The target was a BolA-like protein from Caenorhabditis.

Target sequence: MSSPADRVKTLLEEAIKPEKLNVIDESGGCEGFKFRILIIAEAFAGKRTLQNHRIVQEALAPIMKETHALTICAYAPEKWNQMTTEDREVAGCLDLAEGI

Starting minibinder sequence: GAADELIEILKKEGLIEKDPRYSGDIFIVNGRDYDKALYIYNNYKLSDEMKKMIRNVISYIKEYPVIQTFSKKDLIELLEEQ

A model of the two together, with the target as the first chain:
């Protein structure tokens, strides 16, 4: 049986082919899925942050009606590597990087 | 600026709220509360710039009506989107 997080990982891997991907499933209640996502991919190069968020949301379309909440950290590898620890913390993404 | 003024209105009405899990300014946007966004648009005396900003919020949550978190920087980017 695949977990909800595994479904998210599969959708993102197929659509975006990321270099790094960390999906934290915070679904514990009865209101649907809650995910926090760090995704690093060349597909995000040259794009603004919200464009990258929309790319992720579009890839997750098959499960969006089951999804209650999302936190998305989507960056190109070069941009991510240039971000300081403070930059990552201010973006709300630092703790997601601790697993990678 | 206009973005900071609108953020205060969004917070007052409960369309956004600071995420208590973070010490920094990370905001939860209540993207399932489309009616609140319309209420703000229709019932506050907003500058033309702030009207555009709230329309950006309305458009964004119509496309993907989920609760989402934004850093303050990313929220301002949304408000100021062309």
């Amino acid at each position: 049986m695949s977990s909800p997080a595994d479904r998210v990982k599969t959708l993102l891997e197929e659509a975006i082919k990321p270099e790094k991907l960390n999906v934290i499933d915070e679904s514990g209640g009865c209101e649907g899925f809650k995910f926090r996502i760090l995704i690093i991919a060349e597909a995000f190069a040259g794009k603004r942050t919200l464009q990258n968020h929309r790319i992720v949301q579009e890839a997750l379309a098959p499960i969006m009606k089951e999804t209650h909440a999302l936190t998305i950290c989507a960056y190109a590898p070069e941009k991510w590597n240039q971000m300081t620890t403070e930059d990552r913390e201010v973006a709300g993404c630092l703790d997601l990087a601790e697993g990678i | 600026g206009a973005a900071d003024e609108l953020i205060e209105i969004l917070k007052k009405e409960g369309l956004i709220e600071k995420d208590p899990r973070y010490s920094g300014d990370i905001f939860i946007v209540n993207g399932r509360d489309y009616d609140k966004a319309l209420y703000i648009y229709n019932n506050y005396k907003l500058s033309d710039e702030m009207k555009k900003m709230i329309r950006n919020v309305i458009s964004y949550i119509k496309e993907y009506p989920v609760i989402q978190t934004f850093s303050k920087k990313d929220l301002i980017e949304l408000l100021e989107e062309q």

Every structure and binding effect described here was computed, not measured.

The first variant combined E77Q and L78I, which appeared to leave predicted affinity lower than in the starting design, the initial template. On the binder's fourth helix, Glu77 had formed a salt bridge with target Arg48 and hydrogen bonds to the backbone of target Thr49 and Leu50, while Leu78 rested against that same Leu50. The variant had no reliable pose, and either the lost charge or the reshaped side chain could have been responsible.

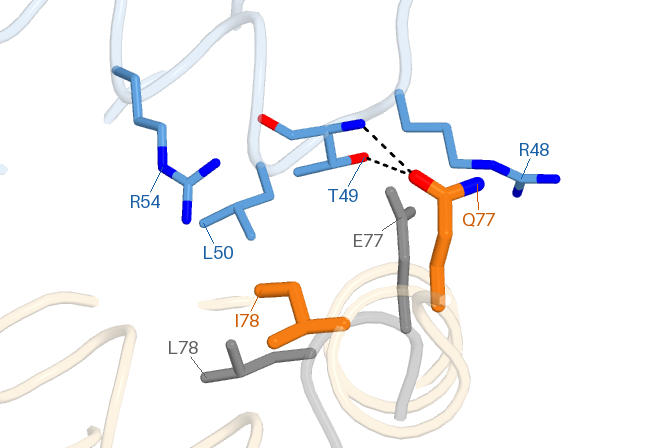
E77Q and L78I, with old side chains in gray, new ones in orange, and target Arg48, Thr49, Leu50 and Arg54 in blue. In every panel, a dashed line is a polar contact in that particular model; a bond that most other predictions lack is treated as absent in the text.

With F70L and L78K included, the binder was predicted to underperform the template. Its Phe70, on the third strand, and Leu78 had both leaned on target Leu50. No dependable complex emerged, but shrinking one side chain and charging the other plausibly weakened the nonpolar cover around that leucine.

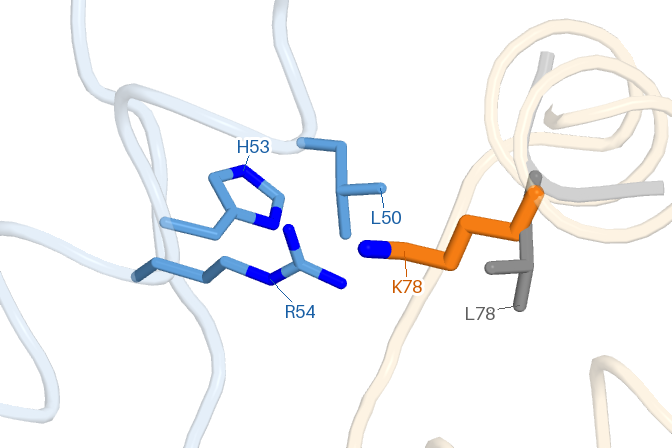
L78K beside target Leu50, His53 and Arg54.

Modelled engagement of the target by the Y64D and E77W variant fell sharply. Binder Tyr64 had reached from a loop to lie against target Gln57, so the edits removed both an aromatic contact and the acidic partner of target Arg48. Where the replacements sat was uncertain.

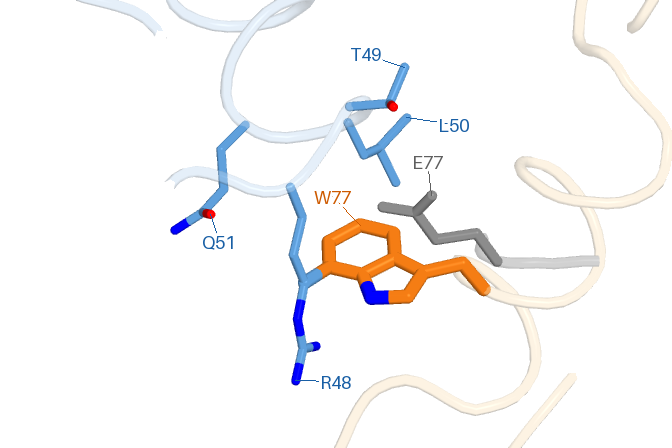
E77W with target Arg48, Thr49, Leu50 and Gln51.

Together, S71Y and D74Q seemed to lower predicted affinity. In the binder, third-strand Ser71 had touched target Ala91, and fourth-helix Asp74 had touched target Thr49. Both replacements were larger and may have crowded these sites, though there was no trustworthy pose to confirm it.

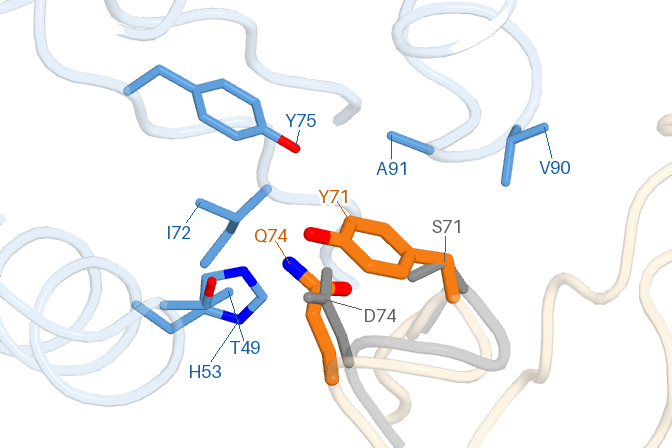
S71Y and D74Q among target Thr49, His53, Val90 and Ala91.

As long as it carried I26S, the binder was expected to trail the template. Ile26, on its second strand, had packed against target Gly92. Glycine leaves its backbone exposed for a bulky neighbor to cover, and a small, polar serine probably did that poorly. The variant could not be placed with confidence.

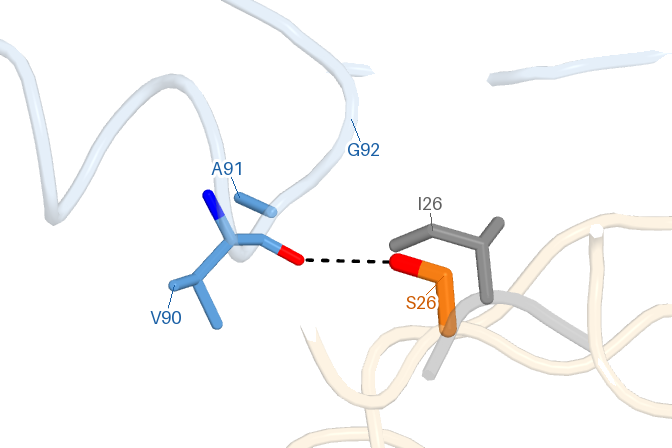
I26S near target Val90, Ala91 and Gly92.

With Y60L and E77R, computed engagement waned. On the binder's third helix, Leu60 touched target Leu50 but lacked the hydrogen bond Tyr60 had made to target Gln57. Binder Arg77 gave up the glutamate's contacts and sat near another positive charge, target Lys79. New contacts elsewhere, including a hydrogen bond from binder Ser59 to target Arg54, apparently did not offset the losses, which included binder Glu81's salt bridge to that arginine.

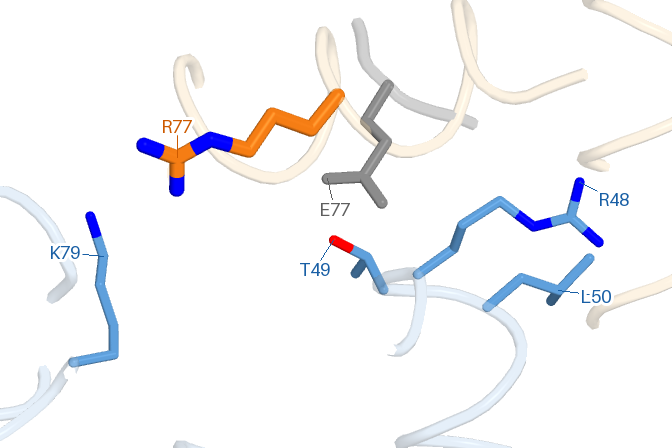
E77R with target Arg48, Thr49, Leu50 and Lys79.

The pair S23P and R32K appeared to leave predicted affinity about where it was. Both sat in binder loops. Pro23 only grazed target Glu89, as the serine had, while Lys32 settled against target His68, which the arginine had merely brushed. The salt bridge from binder Glu77 to target Arg48 disappeared, suggesting that it was not always essential. Neither edit was kept.

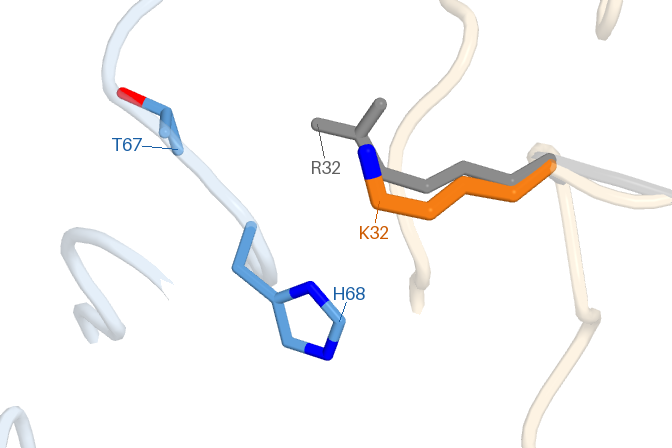
R32K beside target Thr67 and His68.

With K45D in place, the binder was predicted to track the template closely. This loop position made no lasting contact with the target as lysine or aspartate, which probably explained why reversing its charge mattered so little. The template stayed as it was.

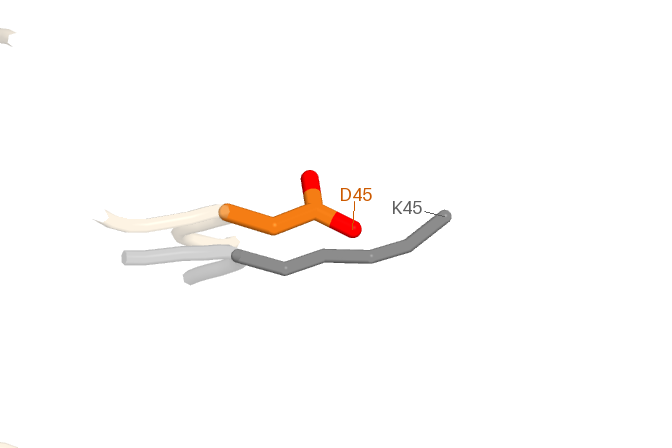
K45D, with no target residue near enough to draw.

Engagement by the Y60R and Y64D variant dropped steeply in the predictions. Both binder tyrosines had met target Gln57, Tyr60 through a hydrogen bond and Tyr64 through packing. Trading both rings for charged groups likely dismantled that patch, although the new arrangement remained unresolved.

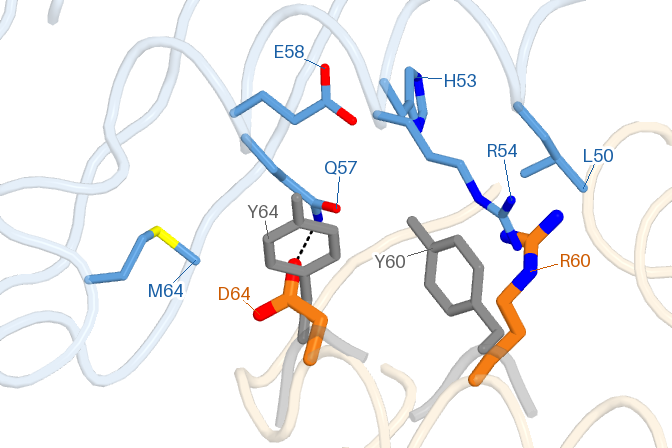
Y60R and Y64D facing target Arg54, Gln57, Glu58 and Met64.

The edit R32N seemed to make little difference to predicted affinity and was set aside. Binder Arg32 had skimmed target Thr67 and His68, and asparagine skimmed only the latter. Like the earlier lysine, it suggested a tolerant position at the rim of the interface.

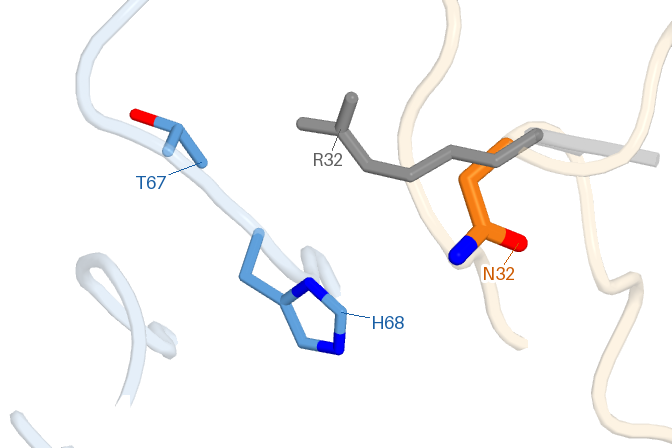
R32N next to target Thr67 and His68.

When Y60R and Y64M were included, the binder was expected to bind less well than the template. The tyrosines facing target Gln57 were again gone, and no convincing pose emerged. With arginine at position 60 in both variants, methionine cost less than aspartate had at position 64, perhaps because it preserved some nonpolar bulk and put no negative charge near target Glu58.

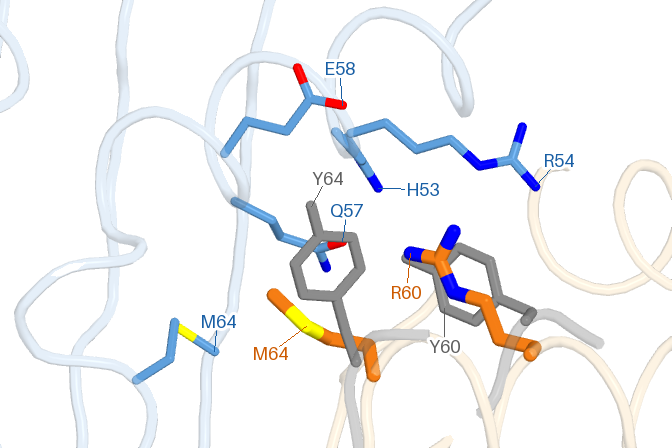
Y60R and Y64M with target Arg54, Gln57, Glu58 and Met64.

Predicted engagement weakened with E77W alone. Tryptophan's side chain could neither pair its charge with target Arg48 nor accept backbone hydrogen bonds as glutamate had, though its actual placement was unclear. The loss was smaller than with Y64D added, which pointed again to a contribution from binder Tyr64.

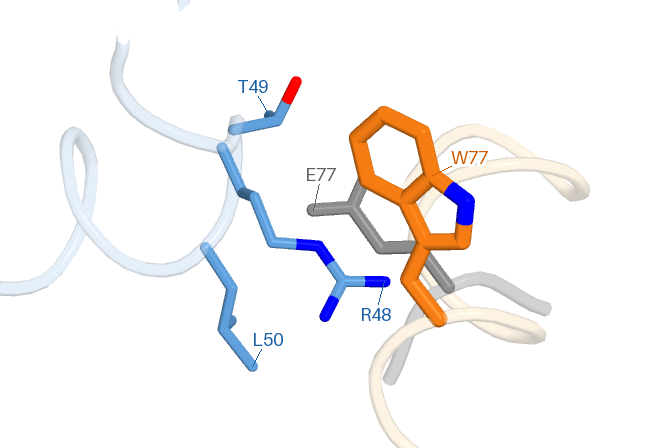
E77W beside target Arg48, Thr49 and Leu50.

Combining D35E and I54M appeared to raise predicted affinity, and this variant became the template. Binder positions 35 and 54, on the second and third helices, had no persistent contact with the target before or after. The contacts therefore did not explain the gain, and neither edit could be credited alone.

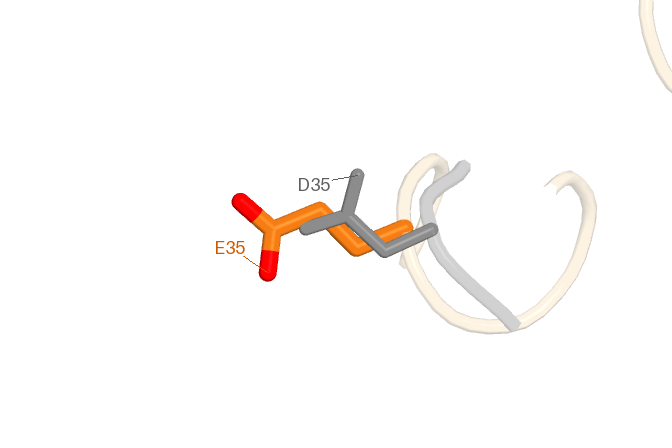
D35E, with no target residue within drawing range.

Once I26A was added, the binder was predicted to fall far behind the new template. Alanine removed most of the side chain that had covered target Gly92, and the complex lost its well-defined pose. Since both a polar and a nonpolar small residue had fared poorly here, isoleucine's bulk seemed to be what counted.

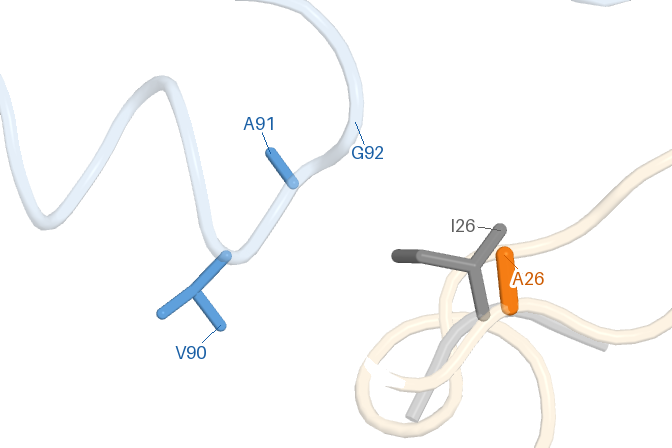
I26A near target Val90, Ala91 and Gly92.

Modelled engagement by the Q68H variant intensified greatly, and the edit joined D35E and I54M in the template. On the binder's third strand, Gln68 had hydrogen-bonded to target Gln57, whereas histidine made only glancing contact with target Gln57 and Leu70. Nearby, binder Val66 left target Met64 and settled against target Thr67, His68 and Leu70. The gain may have come from this repacking more than from any contact of the histidine itself.

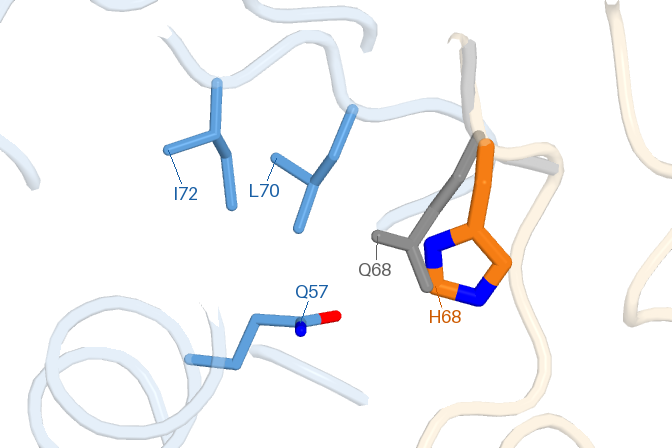
Q68H with target Gln57, Leu70 and Ile72.

On this template, E77Q seemed to leave predicted affinity about unchanged, and it was not carried forward. Glutamine lost the salt bridge to target Arg48 and the contacts with target Thr49, but still lay against Arg48 and Leu50 and hydrogen-bonded to the latter's backbone. The charge thus looked dispensable here. The earlier loss with E77Q and L78I could have reflected either the second edit or the different template.

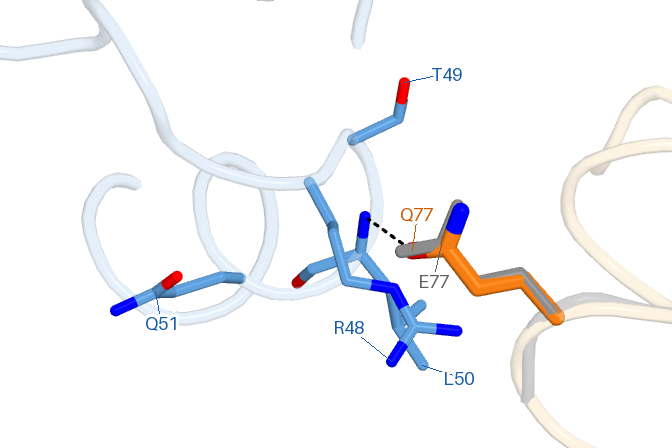
E77Q beside target Arg48, Thr49, Leu50 and Gln51.

With I67R included, the binder was predicted to underperform the template by a wide margin. Like the isoleucine, this third-strand arginine made backbone hydrogen bonds with target His68 and Leu70 and packed against target His68 and Ala69. Elsewhere, binder Tyr64 lost contact with target Arg54, binder Val66 regained target Met64, and binder His68 gained a hydrogen bond to target Gln57. These shifts did not readily explain so large a drop. Partly burying a charge, or losing isoleucine's preference for strands, may have contributed.

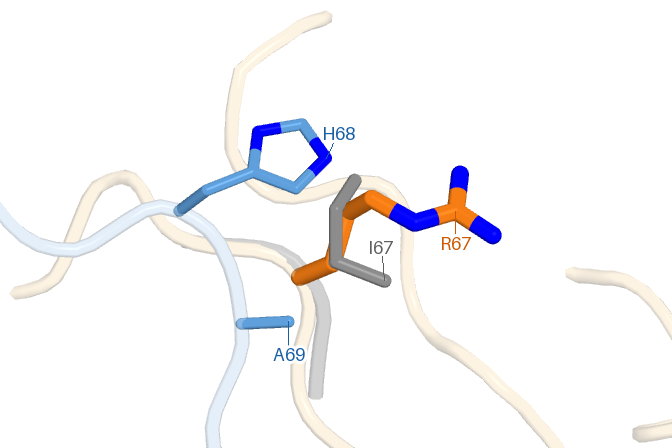
I67R against target His68 and Ala69.

The best design overall carried D35E, I54M and Q68H. It had a confidently modelled interface and was predicted to bind far better than the starting design.

Final sequence: GAADELIEILKKEGLIEKDPRYSGDIFIVNGRDYEKALYIYNNYKLSDEMKKMMRNVISYIKEYPVIHTFSKKDLIELLEEQ

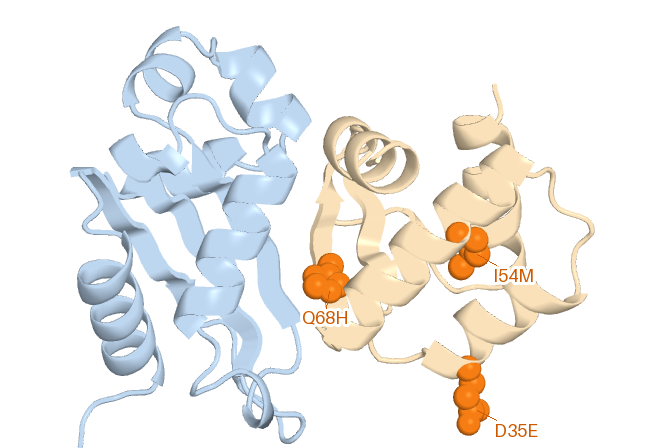
The final complex, with the target in pale blue, the binder in pale orange, and the D35E, I54M and Q68H side chains as orange spheres.

Taken together, the predictions favored a binder whose third strand paired with the target's backbone at His68 and Leu70, using binder Ile67 and Thr69. Around that pairing, they preferred isoleucine to arginine at binder position 67 and histidine to glutamine at 68, with Val66 packed alongside. They also favored a bulky nonpolar residue at binder position 26 over target Gly92, and tyrosines at 60 and 64 against the target helix bearing Arg54 and Gln57. Binder Phe70 and Leu78 gave target Leu50 a nonpolar surface to rest on, although those two, like Tyr60, were only ever edited alongside another position.

At binder position 77, the predictions favored a side chain able to accept a hydrogen bond from the target's backbone: glutamate or, in the best design, glutamine. Binder positions 23, 32 and 45 tolerated the edits tried, and Glu35 with Met54 helped without steady target contact. The changes to avoid were small residues at binder position 26, aspartate at 64, arginine at 67 and tryptophan at 77, along with paired edits that removed both tyrosines or enlarged Ser71 and Asp74.